Side-chain swaps in a nanobody designed against a bacterial Cro/CI family regulator

Target, a bacterial Cro/CI family transcriptional regulator: MNEIVRSRLGELLSQRAISKGLGITPQAVNQWFSKSVIPPRFVLQLCELTGWKVIPHEIRPDLYPSTDDGLPETLRGTSHAEQSEV

Starting binder, a 121-residue nanobody (VHH): QVQLVESGGGLVQAGGSLRLSCAASGRTGSILAVGWFRQAPGKEREFVAVVQMFIDSTDYAHSVKGRFTISRDNAKNTVYLQMNSLKPEDTAVYYCAVRLLGLGNGRYSYWGQGTQVTVSS

Computed backbone of the complex, before any changes:
């Protein structure tokens, strides 16, 4: 992920909040930020923690080449506020 | 896996205030967001407010913005809806609901039983 996306992630979530939300060690989260690489299996959950304010395409465009890739169906094709699902 | 109990509904005069509570129990560590919804007789259920559990983010329906405030008390696993300047149009059954981490579908998976709010003129 690029530096702008890494900075936005850090503004939305502390590394401690990521560690708690994903059930992983703080050291592993710190390495993700140091390397600017999120492991594939955590990309969707991390985006979910941000309320989809950061999307899979922004984190791993190599895995999610389209802006809609990995998004829930309620968010595909539109900008979405997280409160519209029923 | 998650149980939700709403409380705090009742009858109130227009211009008055109520505070609704949504108490969560069970596997609450997986709760990503808590939302409030309402349904008046003969109407579709509508969104009222939401709070995210892992980021500092709240949002409101336009009809309640500035009058309602959603908040949380993580120690009690409880989310509140403070409703001020109530209008007769706010009369409805109010439901809390939760979104769970890991489902990835943007849907609310567990719903409370609802609590009646009646605003008289």
């Amino acid at each position: 992920m690029n530096e702008i996306v890494r900075s936005r992630l850090g503004e939305l979530l502390s590394q401690r909040a990521i560690s708690k939300g994903l059930g992983i060690t703080p050291q592993a989260v710190n390495q993700w930020f140091s390397k600017s690489v999120i492991p594939p299996r955590f990309v969707l959950q991390l985006c979910e923690l941000t309320g989809w304010k950061v999307i899979p395409h922004e984190i791993r465009p190599d895995l999610y080449p389209s802006t809609d890739d990995g998004l829930p169906e309620t968010l595909r094709g539109t900008s979405h506020a997280e409160q519209s699902e029923v | 896996q998650v149980q939700l109990v709403e409380s705090g509904g009742g009858l109130v005069q227009a211009g008055g205030s109520l505070r609704l509570s949504c108490a969560a129990s069970g596997r609450t560590g997986s709760i990503l967001a808590v939302g409030w919804f309402r349904q008046a007789p003969g109407k579709e259920r509508e969104f009222v407010a939401v709070v995210q559990m892992f980021i500092d983010s709240t949002d409101y329906a336009h009809s309640v913005k500035g009058r309602f405030t959603i908040s949380r008390d993580n120690a009690k696993n409880t989310v509140y809806l403070q409703m001020n300047s109530l209008k007769p149009e706010d009369t409805a059954v109010y439901y809390c609901a939760v979104r769970l981490l890991g489902l990835g579908n943007g849907r609310y998976s567990y719903w409370g039983q609802g609590t009646q709010v009646t605003v008289s003129s």

The site centred on the target's helical residues E48 and L49. The binder approached them with L32 in CDR1 and L101 and G102 in CDR3. In CDR2, F54 lay against target G21 and L49, and I55 against target L12, L13, T50 and K53. Binder F37, R99 and Y108 met the end of the target chain at E85 and V86. Numbering runs sequentially along each chain and follows no antibody scheme.

All structures and effects came from comparing computed models, and none was measured. Each trial altered the working design, meaning the best binder so far, and was compared with it.

Trial 1 made D56E in CDR2, where the aspartate had no stable contact with the target. After this swap, the binder was predicted to bind much as before. The glutamate also found no partner. Binder R99 lost its salt bridge to target E85 and Y108 left the same residue, apparently at little cost. The swap was not kept.

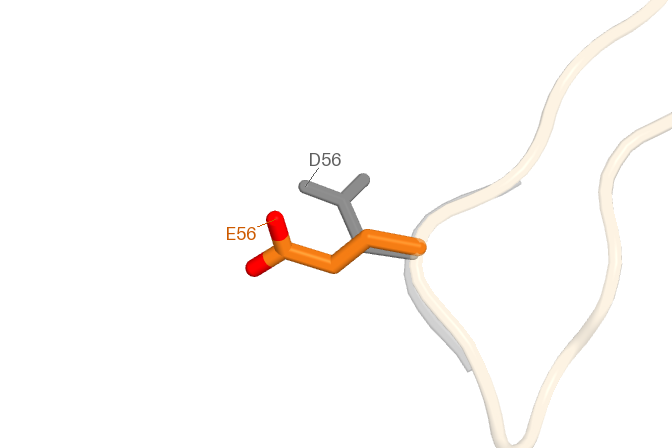
Binder swap D56E, with the old side chain gray and the new one orange; target residues, blue in the close-ups, are too distant to appear here. Only one of the repeated predictions is pictured each time, with dashes for its possible hydrogen bonds; the discussion ignores those that don't recur across predictions.

Trial 2 introduced L101K, replacing a CDR3 leucine that rested against target E48 and L49. Predicted recognition of the target deteriorated, and the swap was dropped. The variant could not be placed reliably on the target. Although lysine might have paired with E48, a charged group probably suited the nonpolar surface of L49 poorly.

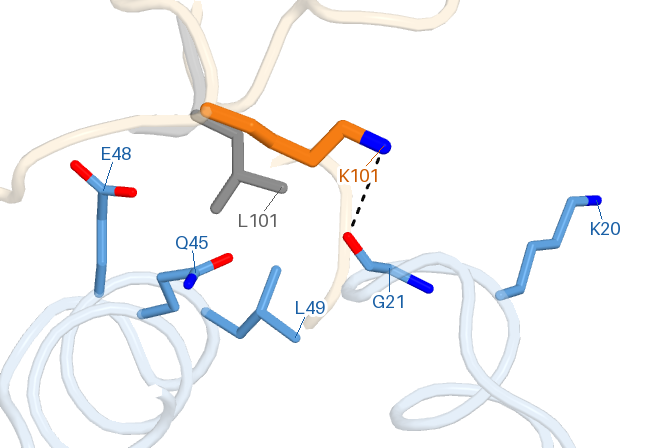
L101K with target K20, G21, Q45, E48 and L49.

Trial 3 combined D59Y/G102H. Binder D59 only grazed target Q83, while G102 made a backbone hydrogen bond to target E48. The pair was expected to make binding weaker and was discarded. No dependable complex emerged. A histidine ring may have crowded the backbone's approach to E48, but the two effects could not be separated.

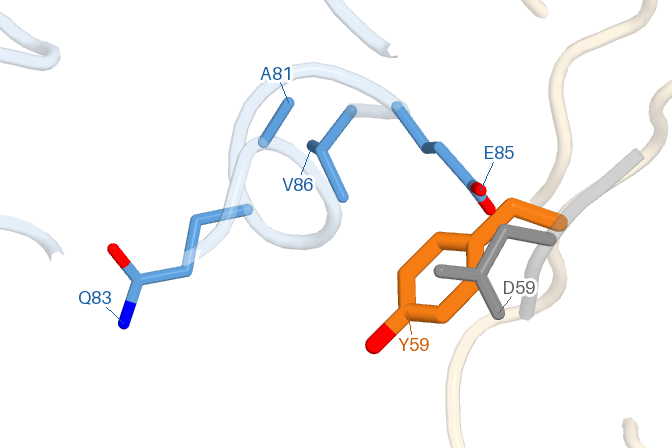
D59Y with target A81, Q83, E85 and V86.

Trial 4 tested L101Y/Y108R, changing the leucine on target E48 and L49 and the tyrosine on target E85. In the models this was a downgrade to binding, and neither swap was retained. The binder's position became uncertain. Tyrosine may have been too bulky at 101, or arginine unsuitable at 108 despite the nearby negative charge.

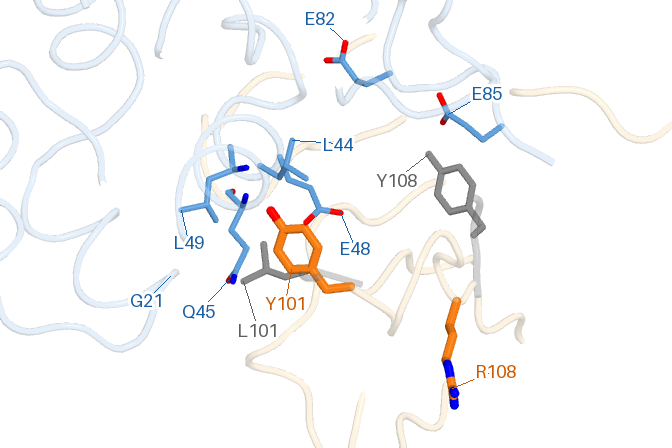
L101Y/Y108R, laid onto the earlier design's pose, with target residues including E48, L49 and E85.

Trial 5 made Q52N/G104L. Binder Q52 in CDR2 had only brushed target G51, and G104 in CDR3 had marginal contact with target E48 and P72. Predicted binding was better than that of the working design, and both swaps were carried forward. N52 formed a hydrogen bond to the backbone of target L49. L104 settled against target L44, Q45, E48 and W52, and its backbone bonded to E48. Binder R99 also gained a hydrogen bond to the backbone of target V86, and L101 reached target G21. The shorter amide and the newly covered hydrophobic patch were both plausible sources of the gain.

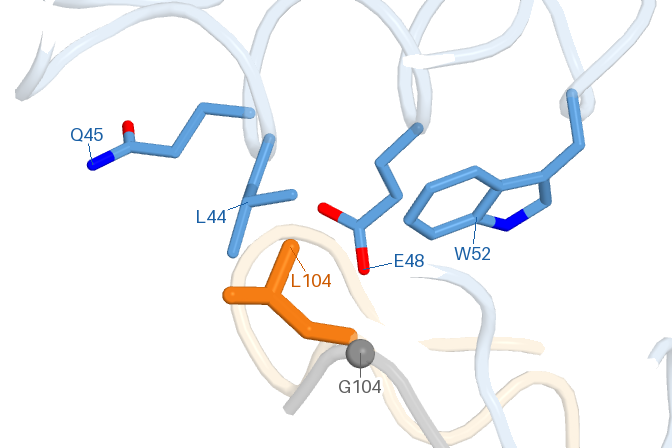
G104L with target L44, Q45, E48 and W52.

Trial 6 introduced R107M/Y108L in CDR3. R107 lay at the edge of target T74, and Y108 lightly touched target E85 and V86. Compared with the working design, the variant showed a large loss of predicted affinity and was set aside. It had no reliable binding position. Such faint original contacts did not explain the loss, though removing a positive charge near an acidic stretch or disturbing the loop may have contributed.

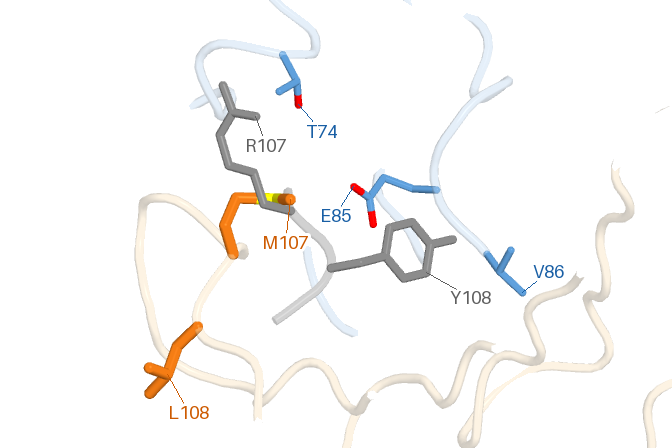
R107M/Y108L with target T74, E85 and V86.

Trial 7 made Y108F alone, removing the hydroxyl from the ring that skimmed target E85 and V86. The binder was predicted to bind about as before, so the working design stood. F108 kept only a faint contact with E85, and the hydroxyl appeared dispensable.

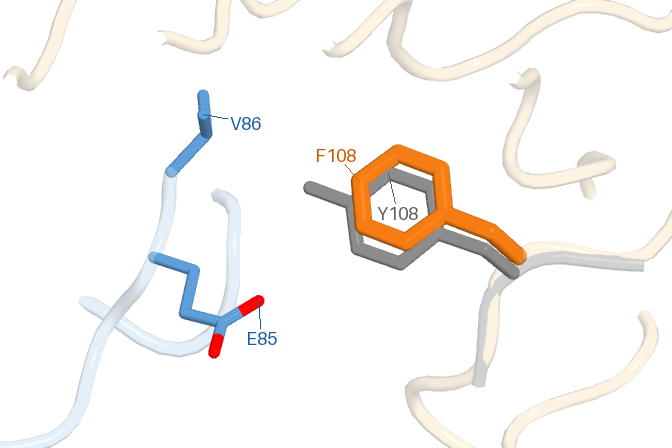
Y108F with target E85 and V86.

Trial 8 combined G102Q/N105L. Binder G102 held its backbone hydrogen bond to target E48, and N105 made only glancing contact with target P72 and T74. Modelled recognition deteriorated sharply, and the pair was rejected. The model gave no trustworthy arrangement of the two proteins. As in trial 3, a side chain at 102 was a possible cause, but a second swap again obscured its role.

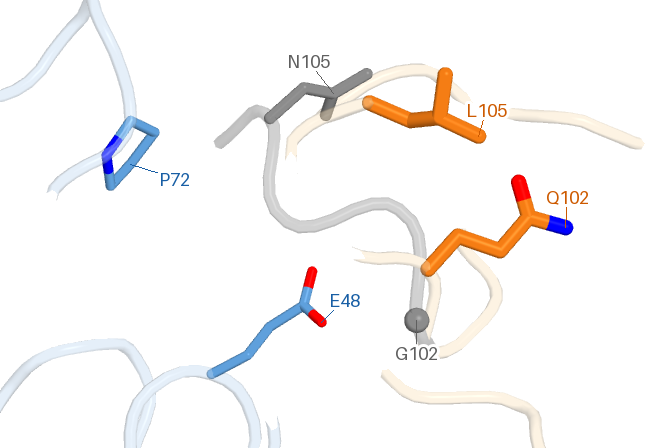
G102Q/N105L with target E48 and P72.

Trial 9 tested D56E/G106L. Binder D56 now grazed target L12, and G106 in CDR3 brushed target P72 and T74. Adding the pair was expected to make binding tighter, and both swaps entered the working design. L106 lay against target L75 and E85, binder N52 gained contact with target V86, and E56 had no steady partner. Because D56E alone had been neutral in the starting design, the new leucine contact with L75 was the likelier explanation.

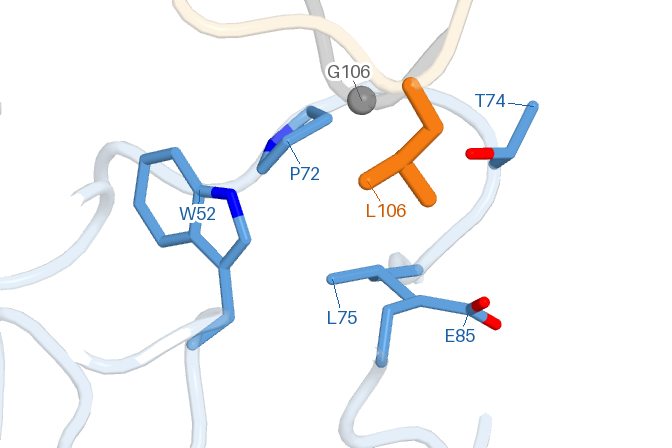
G106L with target W52, P72, T74, L75 and E85.

Trial 10 made L101V/Y108F. Binder L101 sat against target G21 and L49, while Y108 no longer had a persistent contact. The pair was a predicted upgrade to binding and was carried forward. V101 kept the contact with L49 but not G21, and F108 remained unengaged. The earlier neutral result for Y108F pointed toward the valine, although in a different background. The contacts alone did not explain the gain; a compact nonpolar side chain may have let the loop seat more comfortably.

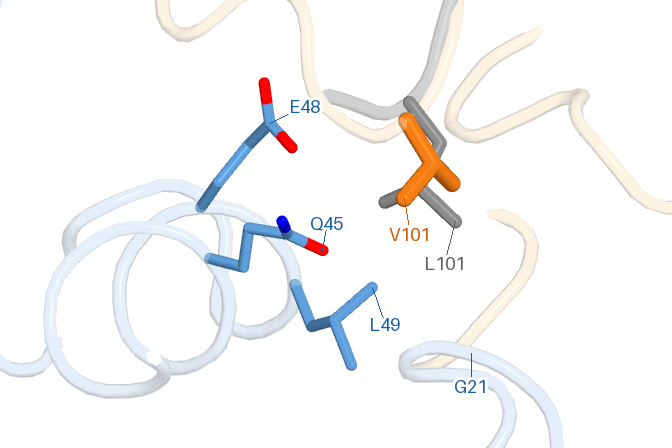
L101V with target G21, Q45, E48 and L49.

Trial 11 introduced L32N/R99T. Binder L32 covered target E48 and L49, and R99 formed a salt bridge with target E85. Computed binding was far worse than that of the working design, which was left unchanged. N32 made a hydrogen bond to the backbone of E48 in place of the leucine's packing, and T99 made no lasting contact. The hydrogen bonds from binder N52 to target L49 and from the backbone of binder L103 to target E48 also disappeared. One new polar contact apparently could not offset these losses, and neither swap could be singled out.

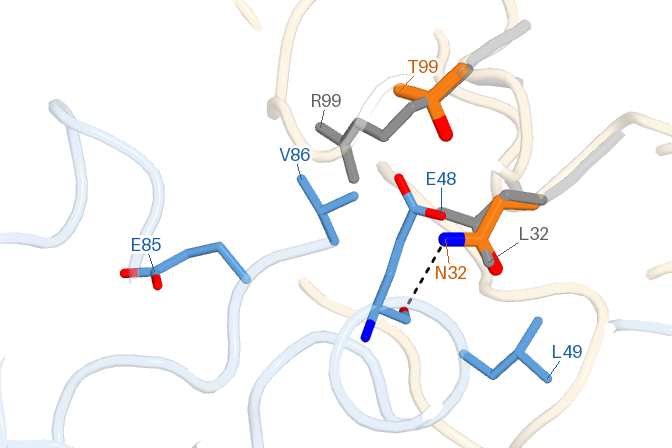
L32N/R99T with target E48, L49, E85 and V86.

Trial 12 made D59E, lengthening a CDR2 side chain that just reached target V86. The variant showed essentially no change in predicted affinity and was not adopted. E59 pressed more fully against V86, but this contact at the very end of the target chain seemed to add little.

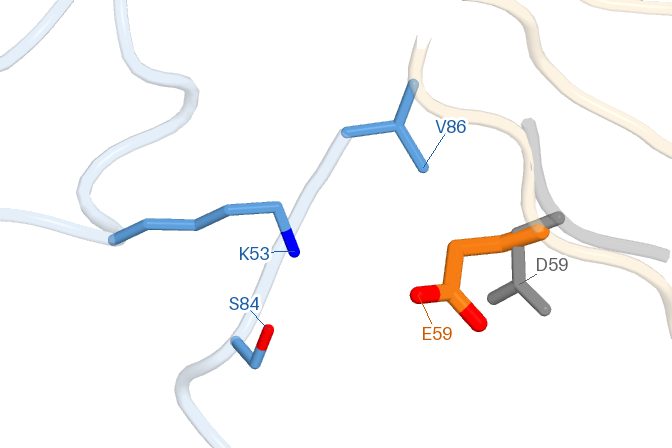
D59E with target K53, S84 and V86.

Trial 13 tested G102L alone, at the glycine whose backbone bonded to target E48. After this swap, the binder was predicted to bind far more loosely, and glycine was retained. L102 preserved the hydrogen bond and added contact with target Q45, but binder V101 came away from target L49. The added bulk probably shifted the loop or denied it a backbone shape favored by glycine. Either reading also fit the histidine and glutamine variants.

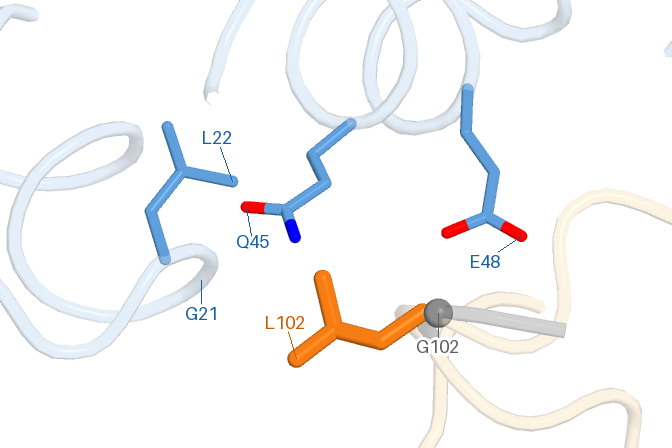
G102L with target G21, L22, Q45 and E48.

Trial 14 combined N52S/V101S. Binder N52 bonded to the backbone of target L49 and touched target V86, while V101 lay against L49. Predicted recognition deteriorated greatly, and both swaps were discarded. The variant found no convincing placement. Serine may have been too short for the hydrogen bond at 52, too polar for the packing at 101, or both.

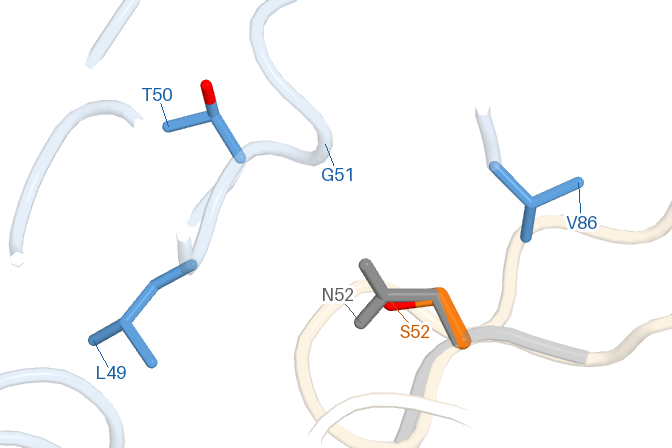
N52S, laid onto the earlier design's pose, with target L49, T50, G51 and V86.

Trial 15 made S57Y/L103H. Binder S57 in CDR2 contacted target V86, and L103 in CDR3 made a backbone hydrogen bond to target E48. The pair was expected to weaken binding and was not kept. Y57 lay against target K53 and E85, and H103 maintained the backbone bond, but binder N52 lost its bond to target L49. Either new ring may have displaced the binder enough to break it.

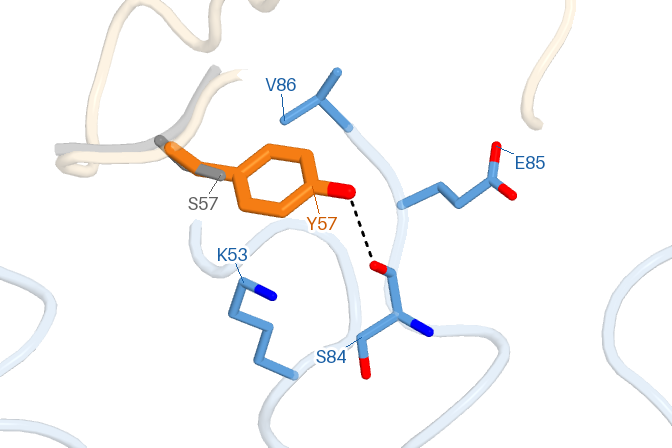
S57Y with target K53, S84, E85 and V86.

Trial 16 introduced L104F at the leucine that covered target L44, Q45, E48 and W52 and bonded to E48 through its backbone. This was a neutral swap for predicted binding, and leucine stayed. F104 reproduced all those contacts, suggesting that the patch accepted either large hydrophobic side chain.

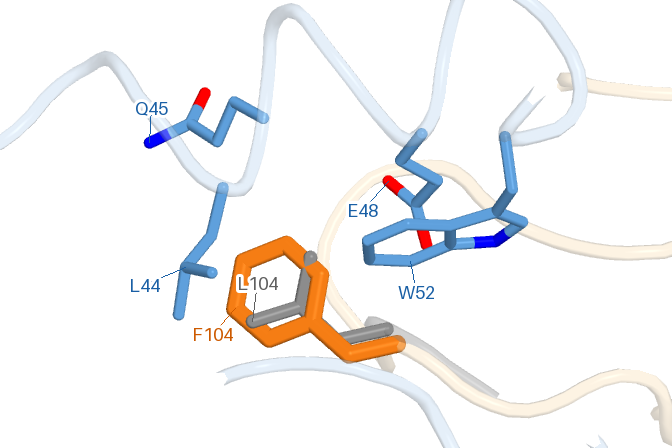
L104F with target L44, Q45, E48 and W52.

Trial 17 tested N52L/F54L. Binder N52 bonded to the backbone of target L49 and touched target V86, and F54 spanned target A17, G21 and L49. Modelled binding fell far below that of the working design, and the pair was dropped. No credible complex was obtained. Leucine could not supply a side-chain hydrogen bond at 52 and offered less surface than the ring at 54, so either swap could have been responsible.

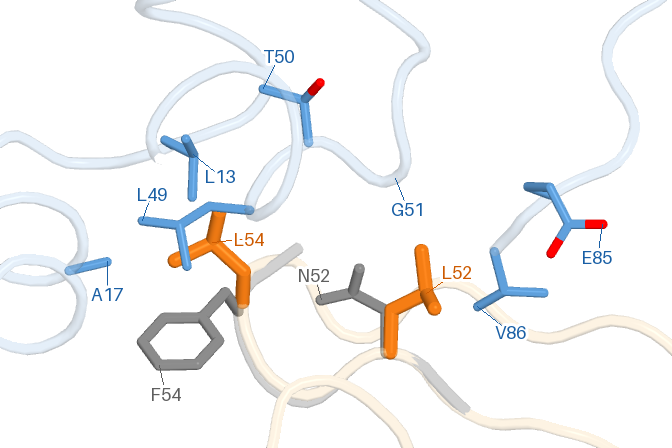
N52L/F54L, laid onto the earlier design's pose, with target residues including A17, L49, T50 and V86.

Trial 18 combined S57K/L106P. Binder S57 touched target V86, and L106 rested on target L75 and E85. The variant showed a large loss of computed affinity and was rejected. K57 bonded to the backbone of target G51 and contacted target K53, and binder F54 reached target L13. However, P106 had no stable contact, binder N52 and L103 lost their hydrogen bonds, and binder L104 left target Q45. Proline may have distorted CDR3, while a larger residue at 57 again coincided with loss of the N52 bond.

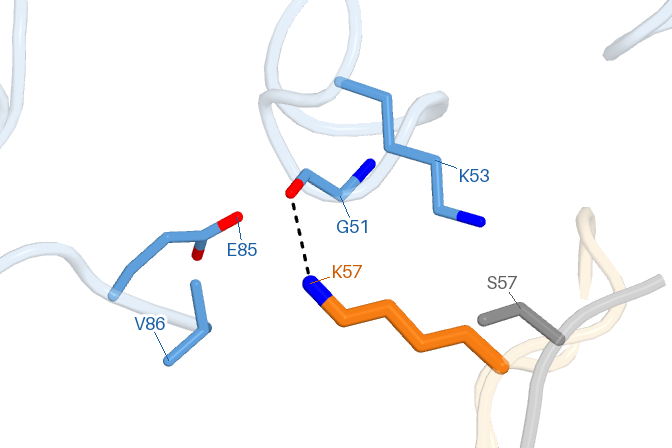
S57K with target G51, K53, E85 and V86.

Trial 19 made M53L in CDR2, where the methionine had no consistent target contact. After this swap, the binder was predicted to bind more tightly, and the leucine was kept. L53 also stayed clear of the target, and binder N52 lost its contact with target V86. The contacts did not account for the gain, which may have reflected better support of CDR2 from within the nanobody.

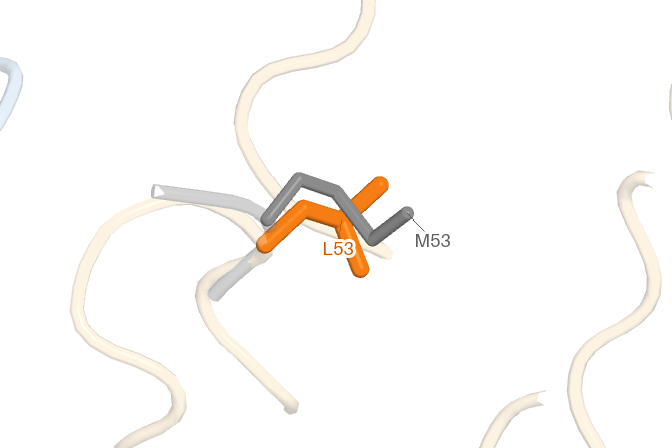
M53L, with no target residue near enough to be drawn.

The best design overall came from trial 19 and carried Q52N/M53L/D56E/L101V/G104L/G106L/Y108F. Its interface was modelled with confidence, and its predicted binding was far better than that of the starting design.

Final binder: QVQLVESGGGLVQAGGSLRLSCAASGRTGSILAVGWFRQAPGKEREFVAVVNLFIESTDYAHSVKGRFTISRDNAKNTVYLQMNSLKPEDTAVYYCAVRLVGLLNLRFSYWGQGTQVTVSS

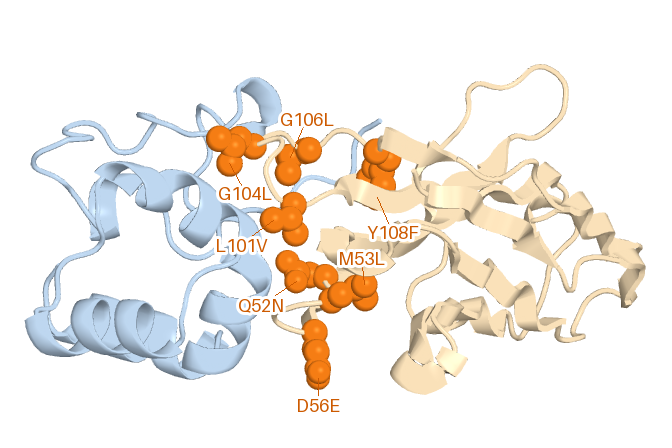
The whole final complex, with the target pale blue, the binder pale orange and side chains that differ from the start shown as orange spheres.

Overall, the predictions favored a binder that enclosed target E48 and L49 with nonpolar side chains and well-placed hydrogen bonds. The backbones of binder residues 102 to 104 bonded to E48, and asparagine at 52 bonded to the backbone of L49. Around them, the favored design had leucine at 32, phenylalanine at 54 and a compact hydrophobic residue, valine, at 101. Position 104 suited leucine or phenylalanine against target L44, Q45 and E48, and leucine at 106 reached target L75 and, in the final model, Q83. Binder I55 on target L12, L13, T50 and K53, and F37 on target V86, completed the interface but were never varied. Leucine was preferred to methionine at 53 despite making no steady contact.

The predictions argued most clearly against replacing glycine at 102 or putting lysine at 101. With less certainty, because the swaps came in pairs, they disfavored serine or tyrosine at 101, loss of the amide at 52, asparagine at 32, large residues at 57 and proline at 106. Conservative swaps at 56, 59 and 108 made little difference alone, and new peripheral contacts did not compensate for disturbing those around target E48 and L49.